# Fitting a nanobody to a mixed surface on an NYN domain protein

How does a binder cover a surface where hydrocarbon and charge lie side by side? Nonpolar groups gain from leaving water, while charged and polar groups need new partners for the water they lose. A site spanning helices, strands and loops on an NYN domain-containing protein from Gemmatimonadota poses this problem.

Target sequence: MPKTVCFLVDGFNVYHSLRQVESLTGHRVRWLDLRKLLGAHLQAIRNAMGERVDVSKICYFSALAHHLTTTDRDVVNRHCAYISALESTGVEVVLSKFKAKDVKCPSCGRQYKRHEEKETDVAIAVKLLDVLARGECDTVVLVTGDTDQIPAIRAAKGLFPRRKIGVGFPFMRHTRELAEVADFAFAIGQKEMERSQFPTEVTLADGTTVHKPSTW

Starting nanobody: QVQLVESGGGVVQPGRSLRLSCAASGFDVGISRMGWYRQAPGKQRELVASIQFYNGSTNYADSVKGRFTISRDNSKNTMYLQMNSLKPEDTAVYYCAKIGAGYRGSGYNYWGQGTQVTVSS

In silico complex, binder last:
Amino acid sequence: MPKTVCFLVDGFNVYHSLRQVESLTGHRVRWLDLRKLLGAHLQAIRNAMGERVDVSKICYFSALAHHLTTTDRDVVNRHCAYISALESTGVEVVLSKFKAKDVKCPSCGRQYKRHEEKETDVAIAVKLLDVLARGECDTVVLVTGDTDQIPAIRAAKGLFPRRKIGVGFPFMRHTRELAEVADFAFAIGQKEMERSQFPTEVTLADGTTVHKPSTW
Amino acid sequence: QVQLVESGGGVVQPGRSLRLSCAASGFDVGISRMGWYRQAPGKQRELVASIQFYNGSTNYADSVKGRFTISRDNSKNTMYLQMNSLKPEDTAVYYCAKIGAGYRGSGYNYWGQGTQVTVSS
Repeated sequence: MPKTVCFLVDGFNVYHSLRQVESLTGHRVRWLDLRKLLGAHLQAIRNAMGERVDVSKICYFSALAHHLTTTDRDVVNRHCAYISALESTGVEVVLSKFKAKDVKCPSCGRQYKRHEEKETDVAIAVKLLDVLARGECDTVVLVTGDTDQIPAIRAAKGLFPRRKIGVGFPFMRHTRELAEVADFAFAIGQKEMERSQFPTEVTLADGTTVHKPSTW
Repeated sequence: QVQLVESGGGVVQPGRSLRLSCAASGFDVGISRMGWYRQAPGKQRELVASIQFYNGSTNYADSVKGRFTISRDNSKNTMYLQMNSLKPEDTAVYYCAKIGAGYRGSGYNYWGQGTQVTVSS
């Protein structure tokens, strides 16, 4: 029986990579089909594992920018459309919240709020340990370049020494430190992001459709 | 972790009304698409109505258009189905669903336990 892989996808890290592709090439790539993209990289994982590997689970981690709807009314609707498209392919979506912080201006002393994304890194780390503890997969691949995950990878390797932890680096998000702690790594390139787009319209289970946002 | 709890079913005479409720938890309800399905004895489960919780966009089966109204209350993570002008053919178990959530790429729904609606003639 083939081994299985769980992918844990850092939605913000991937998003920034997609924007870098758009900036460098002019090609719009944000309507990204993660199942198709990650499926295209299974051979790299099979080579690293030395055996056949199939996808068990794809988890997408992000947060909705409700605080930006006052300046961009459609930002959350666009993200909801994308989330629906992801879910239609069986992707599990895990959302954290932005948290406001009171910040004091050094120049004038006035207080104002700054919205910071918190807990996505924690949610990824918790999910990594959870899927390994439950035996849901034989290997986990983190799709991120964020070195804040290094302690979680070390903890997982210590707790589950027979399991392998991989990293898939989004385009231009490679970090040496993360690659060194992972059991294996591979790059997710610009061309595969371009090839792995959802159709303009995605049909949901109830027969309705979601559309690629016009700005994507 | 997904929990969907239906209520409001019962036995009613033709032409009367019922209101179903579905309390949802264990996921981001406020941005999900949710719906009502029904299954009559010996028949396949069929969509009745669906709603996108964030923007309120709805979809209805042809058989219930003009008679049934789906709604939601984001503050309570609760979906409703107002069923007016009930007919004997509306007799079924009604299921709350989280739409489009899949397992291993299948794209199938998560389901509640269901609530019986019986329209006796």

All structures and binding verdicts here are computed predictions, with no experiment behind them. Numbering runs sequentially along each chain rather than by an antibody scheme. Substitutions are always in the binder, and each candidate is made from and compared with the current lead, the best design so far.

## CDR1 and CDR2 near target Leu95 and Cys80

Asp28 in CDR1 rests against target Leu95. Would you rate Asp28→Leu positive, negative or null for affinity?

Result: Positive, the prediction says, and this candidate becomes the current lead. Leu28 meets the same leucine, probably a better match than a carboxylate against hydrocarbon. Binder Arg33 also gains a hydrogen bond to target Thr208, while binder Tyr54 leaves target His66.

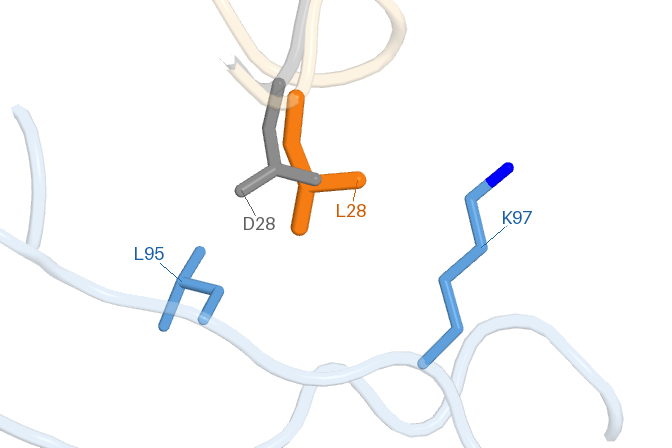
Asp28→Leu near target Leu95 and Lys97, with the old side chain gray, the new one orange and target residues blue. Only one of the repeated predictions is pictured each time, with dashes for its possible hydrogen bonds; the text goes by what most predictions agree on, which may be fewer bonds.

Leu28 now covers target Leu95, and Gly30 has no steady partner. Does Leu28→Asp with Gly30→Leu favour binding or disfavour it?

Result: Strongly disfavours it, by prediction. No reliable pose emerges. The restored charge may contribute, but the effect of Leu30 is not isolated.

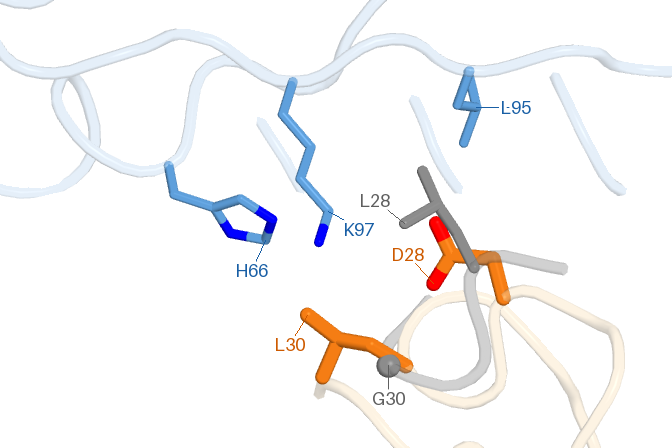
Leu28→Asp and Gly30→Leu with target His66, Leu95 and Lys97.

Ile31 touches target Leu64, Cys80 and Ile83, while Tyr54 in CDR2 touches target Val76, Asn77 and Cys80. Is a candidate with Ile31→Val and Tyr54→Phe worth pursuing?

Result: Yes, it is predicted to bind better, and both substitutions carry forward. Val31 keeps target Leu64 and Cys80. Phe54 trades target Cys80 for Arg73, which it also hydrogen-bonds through its backbone, and binder Asn55 bonds to target Asn77. Losing the hydroxyl may let the ring settle differently, though this pair alone cannot assign credit.

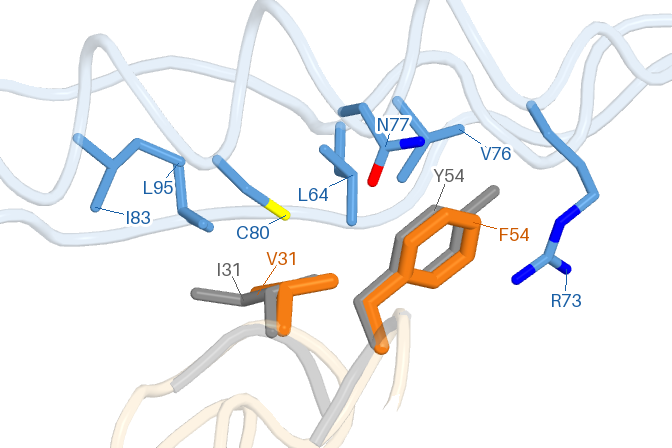
Ile31→Val and Tyr54→Phe with target Leu64, Arg73, Val76, Asn77 and Cys80.

## CDR3 beside target Ala205

Asn109 has no steady contact with the target. Is Asn109→Val positive, negative or null for affinity?

Result: Positive, as modelled, and this candidate is the new current lead. Val109 only grazes target Ala205. Binder Tyr103 and Tyr108 gain contacts with target Lys57 and Ser88 respectively, and binder Arg33 recovers a hydrogen bond to target Thr208 lost in the previous step. The benefit may be indirect, through the shape of CDR3.

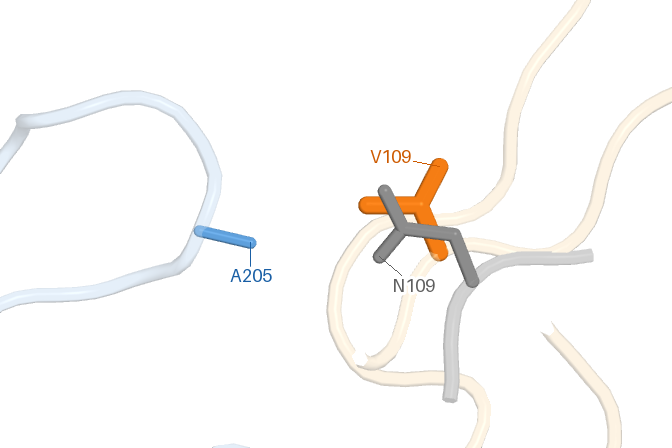
Asn109→Val beside target Ala205.

Val109 sits just within reach of target Ala205. Does Val109→Phe favour binding or disfavour it?

Result: Disfavours it, in the prediction. The ring makes fuller contact with that alanine, but the pose shifts. Binder Gln52 gains target Cys80, while binder Arg33 and Tyr103 lose target Thr208 and Lys57. The added bulk seems to cost more than it gains.

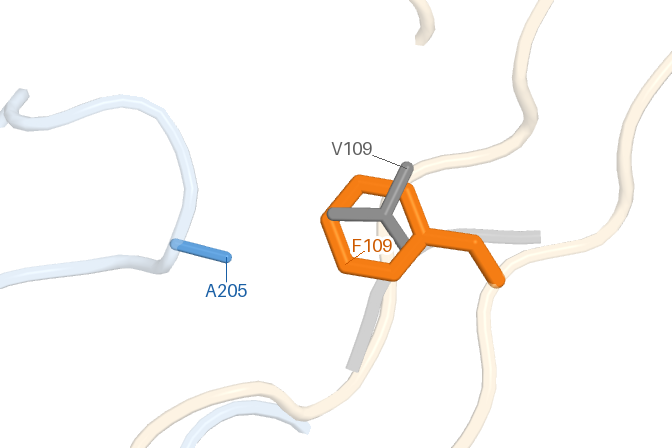
Val109→Phe beside target Ala205.

## CDR2 against the helical patch

Phe54 lies against target Leu68, Arg73, Val76 and Asn77, its backbone bonded to that arginine. Is Phe54→Tyr worth pursuing?

Result: No, it is expected to bind worse. The pose shifts, and Tyr54 gives up target Leu68 and Arg73 for Cys80. This isolated reversal suggests that the hydroxyl fits poorly where the plain ring sits.

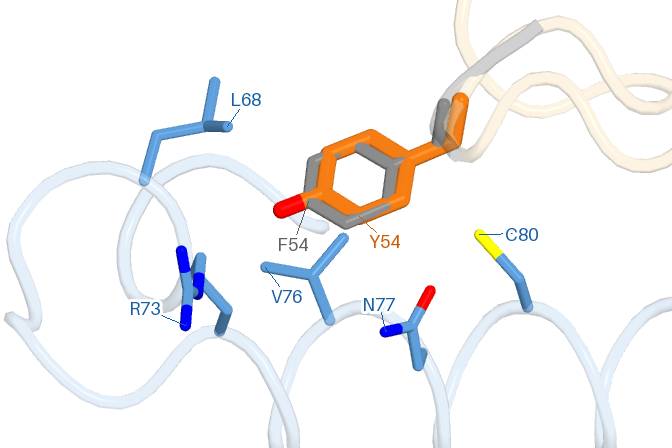
Phe54→Tyr with target Leu68, Arg73, Val76, Asn77 and Cys80.

Take the same Phe54 on the same patch. How would you rate Phe54→Glu for affinity?

Result: Strongly negative, by prediction, with no dependable pose. A carboxylate probably cannot replace the ring's nonpolar surface, even with target Arg73 nearby.

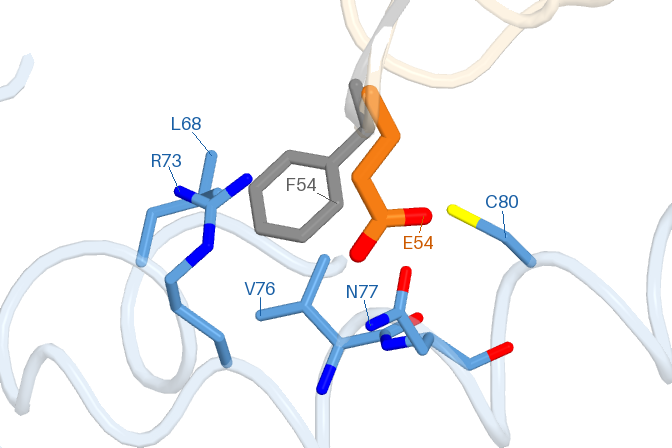
Phe54→Glu, laid onto the earlier design's pose, with target Leu68, Arg73, Val76, Asn77 and Cys80.

## Around target Leu95, Glu87 and Val76

Leu28 still leans on target Leu95. Does Leu28→Asp alone favour binding or disfavour it?

Result: Heavily disfavours it, as computed. Asp28 still touches the leucine, so the likely penalty is chemical: a charge is partly stripped of water and gets no partner in return.

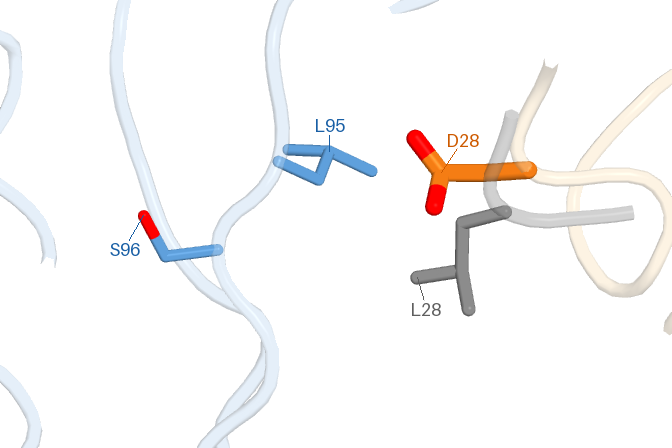
Leu28→Asp with target Leu95 and Ser96.

Gly100 in CDR3 brushes target Glu87. Is Gly100→Tyr worth pursuing?

Result: No, predicted binding is worse. Tyr100 lies against that glutamate and forms a backbone-to-backbone hydrogen bond with target Ala205, and contacts appear at target Val93 and Leu204. But the pose shifts, and binder Phe54, Tyr103 and Tyr108 each lose a partner. Those losses apparently outweigh the gains.

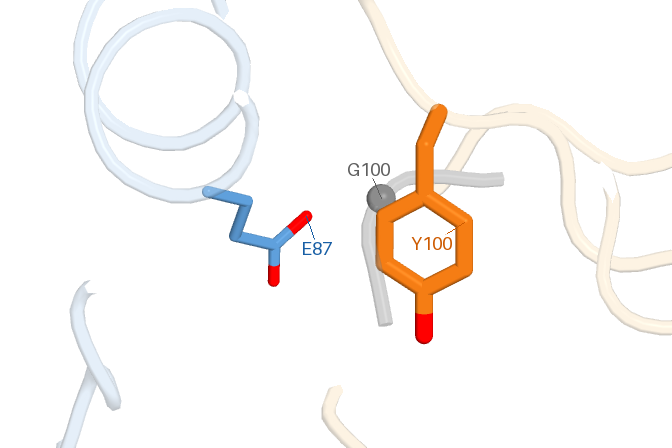
Gly100→Tyr beside target Glu87.

Return to Phe54, which spans target Leu68, Arg73, Val76 and Asn77. Is Phe54→Leu positive, negative or null for affinity?

Result: Sharply negative, in the model. Leu54 keeps the backbone bond and reaches target Cys80, but no longer nestles against target Leu68 or Arg73. Binder Arg33 and Asn55 also lose hydrogen bonds. The patch seems to need a broad, flat ring as well as hydrophobicity.

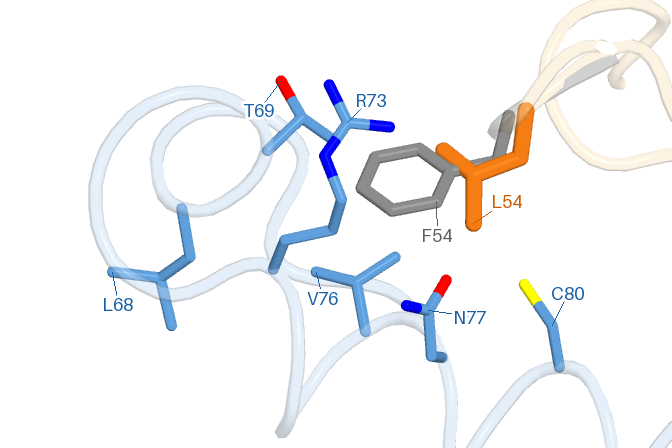
Phe54→Leu with target Leu68, Thr69, Arg73, Val76, Asn77 and Cys80.

Leu28 contacts target Leu95, and Val109 skims target Ala205. Does Leu28→Glu with Val109→Asn favour binding or disfavour it?

Result: Greatly disfavours it, by prediction. Both positions keep their neighbours, but the pose shifts and binder Tyr108 leaves target Ser88 and Thr89. Another acid against leucine is a plausible cause, though either substitution could contribute.

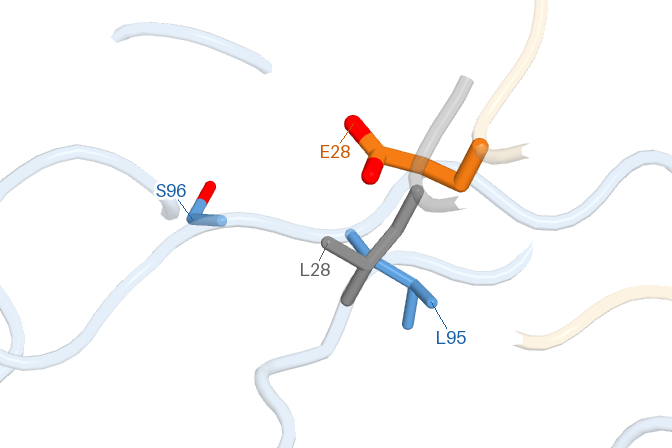
Leu28→Glu with target Leu95 and Ser96.

## CDR2 at the target's Asp206 loop

Ser50 touches and hydrogen-bonds to target Asp206. Is Ser50→Ala worth pursuing?

Result: No, it is predicted to bind far worse. Ala50 keeps the contact without the bond, the pose shifts, and binder Arg33, Tyr103 and Tyr108 lose contacts. The hydroxyl probably satisfies the carboxylate and helps position the binder.

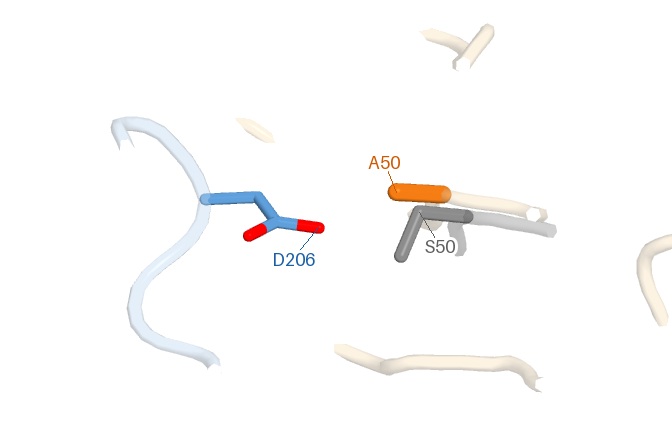
Ser50→Ala beside target Asp206.

Asn59 hydrogen-bonds to the backbone of target Asp206 and rests on target Thr208. How would you rate Asn59→Thr for affinity?

Result: Strongly negative, as modelled. Thr59 still meets target Thr208 but loses the backbone bond, probably for lack of reach. Binder Arg33 also loses its bond to target Thr208, and binder Tyr108 leaves target Thr89 and Gly90.

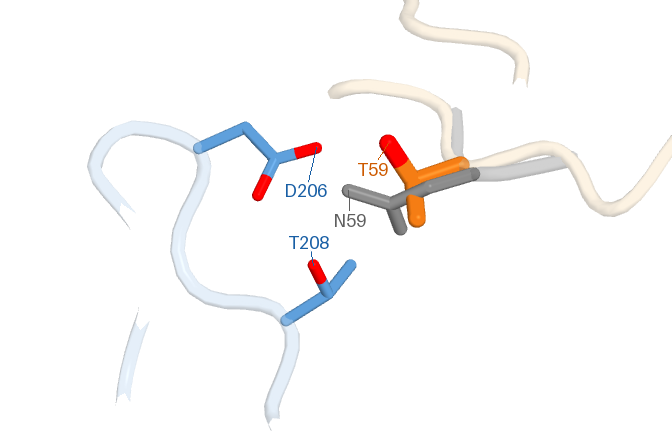
Asn59→Thr with target Asp206 and Thr208.

## Along CDR1 and into CDR2

Phe27 makes only glancing contact with target Lys97. Does Phe27→Tyr favour binding or disfavour it?

Result: Disfavours it by a wide predicted margin. Tyr27 grazes target Leu95, while binder Arg33, Tyr103 and Tyr108 lose interactions. The local contacts do not explain so large an effect.

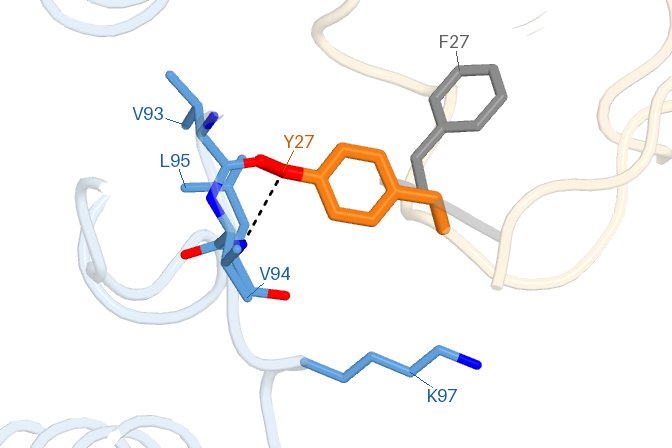
Phe27→Tyr with target Val93, Val94, Leu95 and Lys97.

Arg33 forms a salt bridge with target Asp206, and both touches and hydrogen-bonds to target Thr208. Is Arg33→Asn worth pursuing?

Result: No, expected binding is far worse, and the binder finds no convincing placement. Short, neutral asparagine presumably lacks both the reach and the charge for this job.

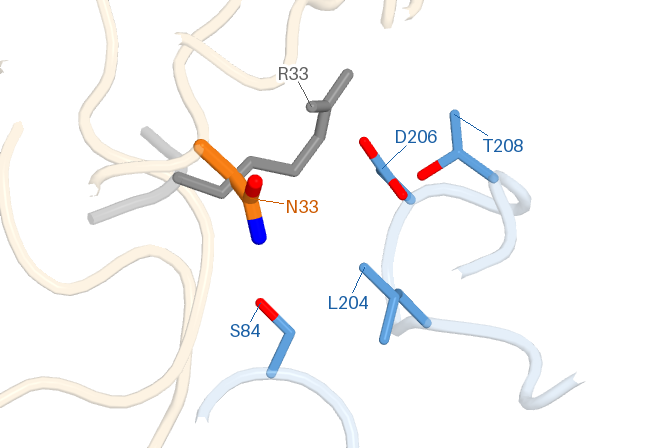
Arg33→Asn with target Ser84, Leu204, Asp206 and Thr208.

Gln52 in CDR2 lightly brushes target Cys80. Is Gln52→Val positive, negative or null for affinity?

Result: Very negative, by prediction, with no trustworthy pose. So faint a contact does not account for this, although a branched side chain might distort CDR2.

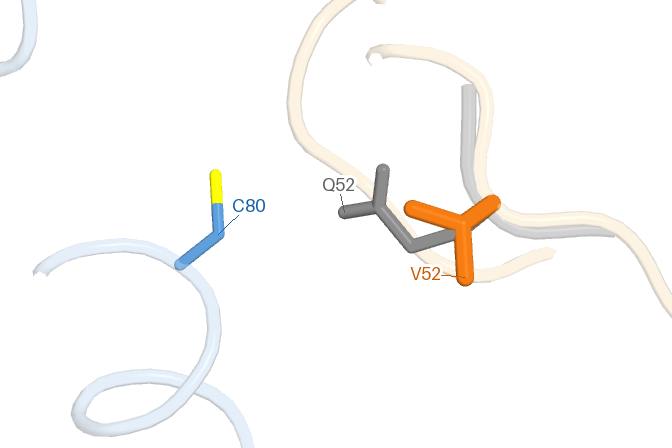
Gln52→Val beside target Cys80.

## The basic residues of CDR3

Arg104 has no lasting partner on the target. Does Arg104→Tyr favour binding or disfavour it?

Result: Disfavours it, as computed. Tyr104 only skims target Lys57 and Glu136. Binder Phe54 gains target Thr69, but binder Arg33 loses its hold on target Thr208, which may explain the decline.

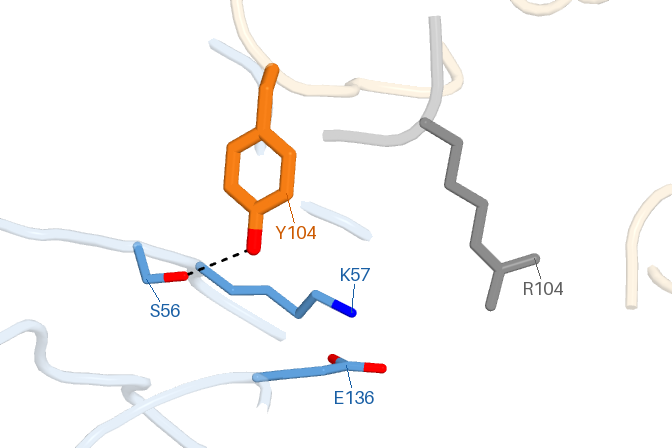
Arg104→Tyr, with the old binder laid onto the new pose, near target Ser56, Lys57 and Glu136.

Lys98 forms a salt bridge with target Glu87. Is Lys98→Leu worth pursuing?

Result: No, it is predicted to bind far worse, and its placement becomes uncertain. Leucine cannot pair with the glutamate, which suggests that the salt bridge is an anchor.

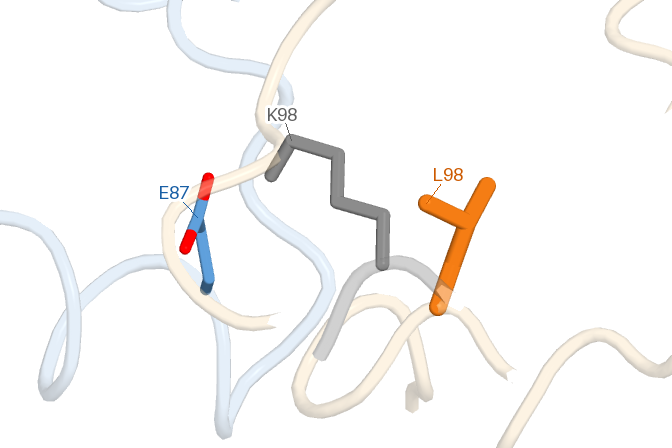
Lys98→Leu beside target Glu87.

## The whole interface

The best design carries Asp28→Leu, Ile31→Val, Tyr54→Phe and Asn109→Val. Its interface is modelled with confidence, and its predicted binding is far better than that of the starting nanobody.

Final sequence: QVQLVESGGGVVQPGRSLRLSCAASGFLVGVSRMGWYRQAPGKQRELVASIQFFNGSTNYADSVKGRFTISRDNSKNTMYLQMNSLKPEDTAVYYCAKIGAGYRGSGYVYWGQGTQVTVSS

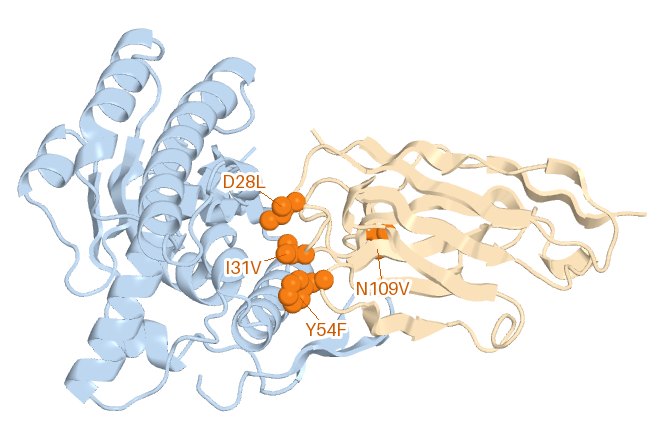
The final complex, with the target pale blue, the binder pale orange and side chains that differ from the start as orange spheres.

What, then, does this target want? The predictions favour nonpolar cover at two places: leucine at binder position 28 against target Leu95, and phenylalanine at binder position 54 against target Leu68, Arg73, Val76 and Asn77. Binder Val31, Tyr103 and Tyr108 add further contact, though none is tested alone.

They also favour specific partners for the target's acids. Binder Arg33, Ser50 and Asn59 offer target Asp206 a positive charge, a hydroxyl and an amide that reaches its backbone, while binder Lys98 pairs with target Glu87.

Where contact is light or absent, the predictions favour keeping binder Phe27, Gln52, Gly100, Arg104 and Val109. They argue against acids at binder positions 28 and 54, against shortening or neutralising the polar anchors, and against new aromatic rings at positions 100, 104 and 109, where local contact comes with losses elsewhere.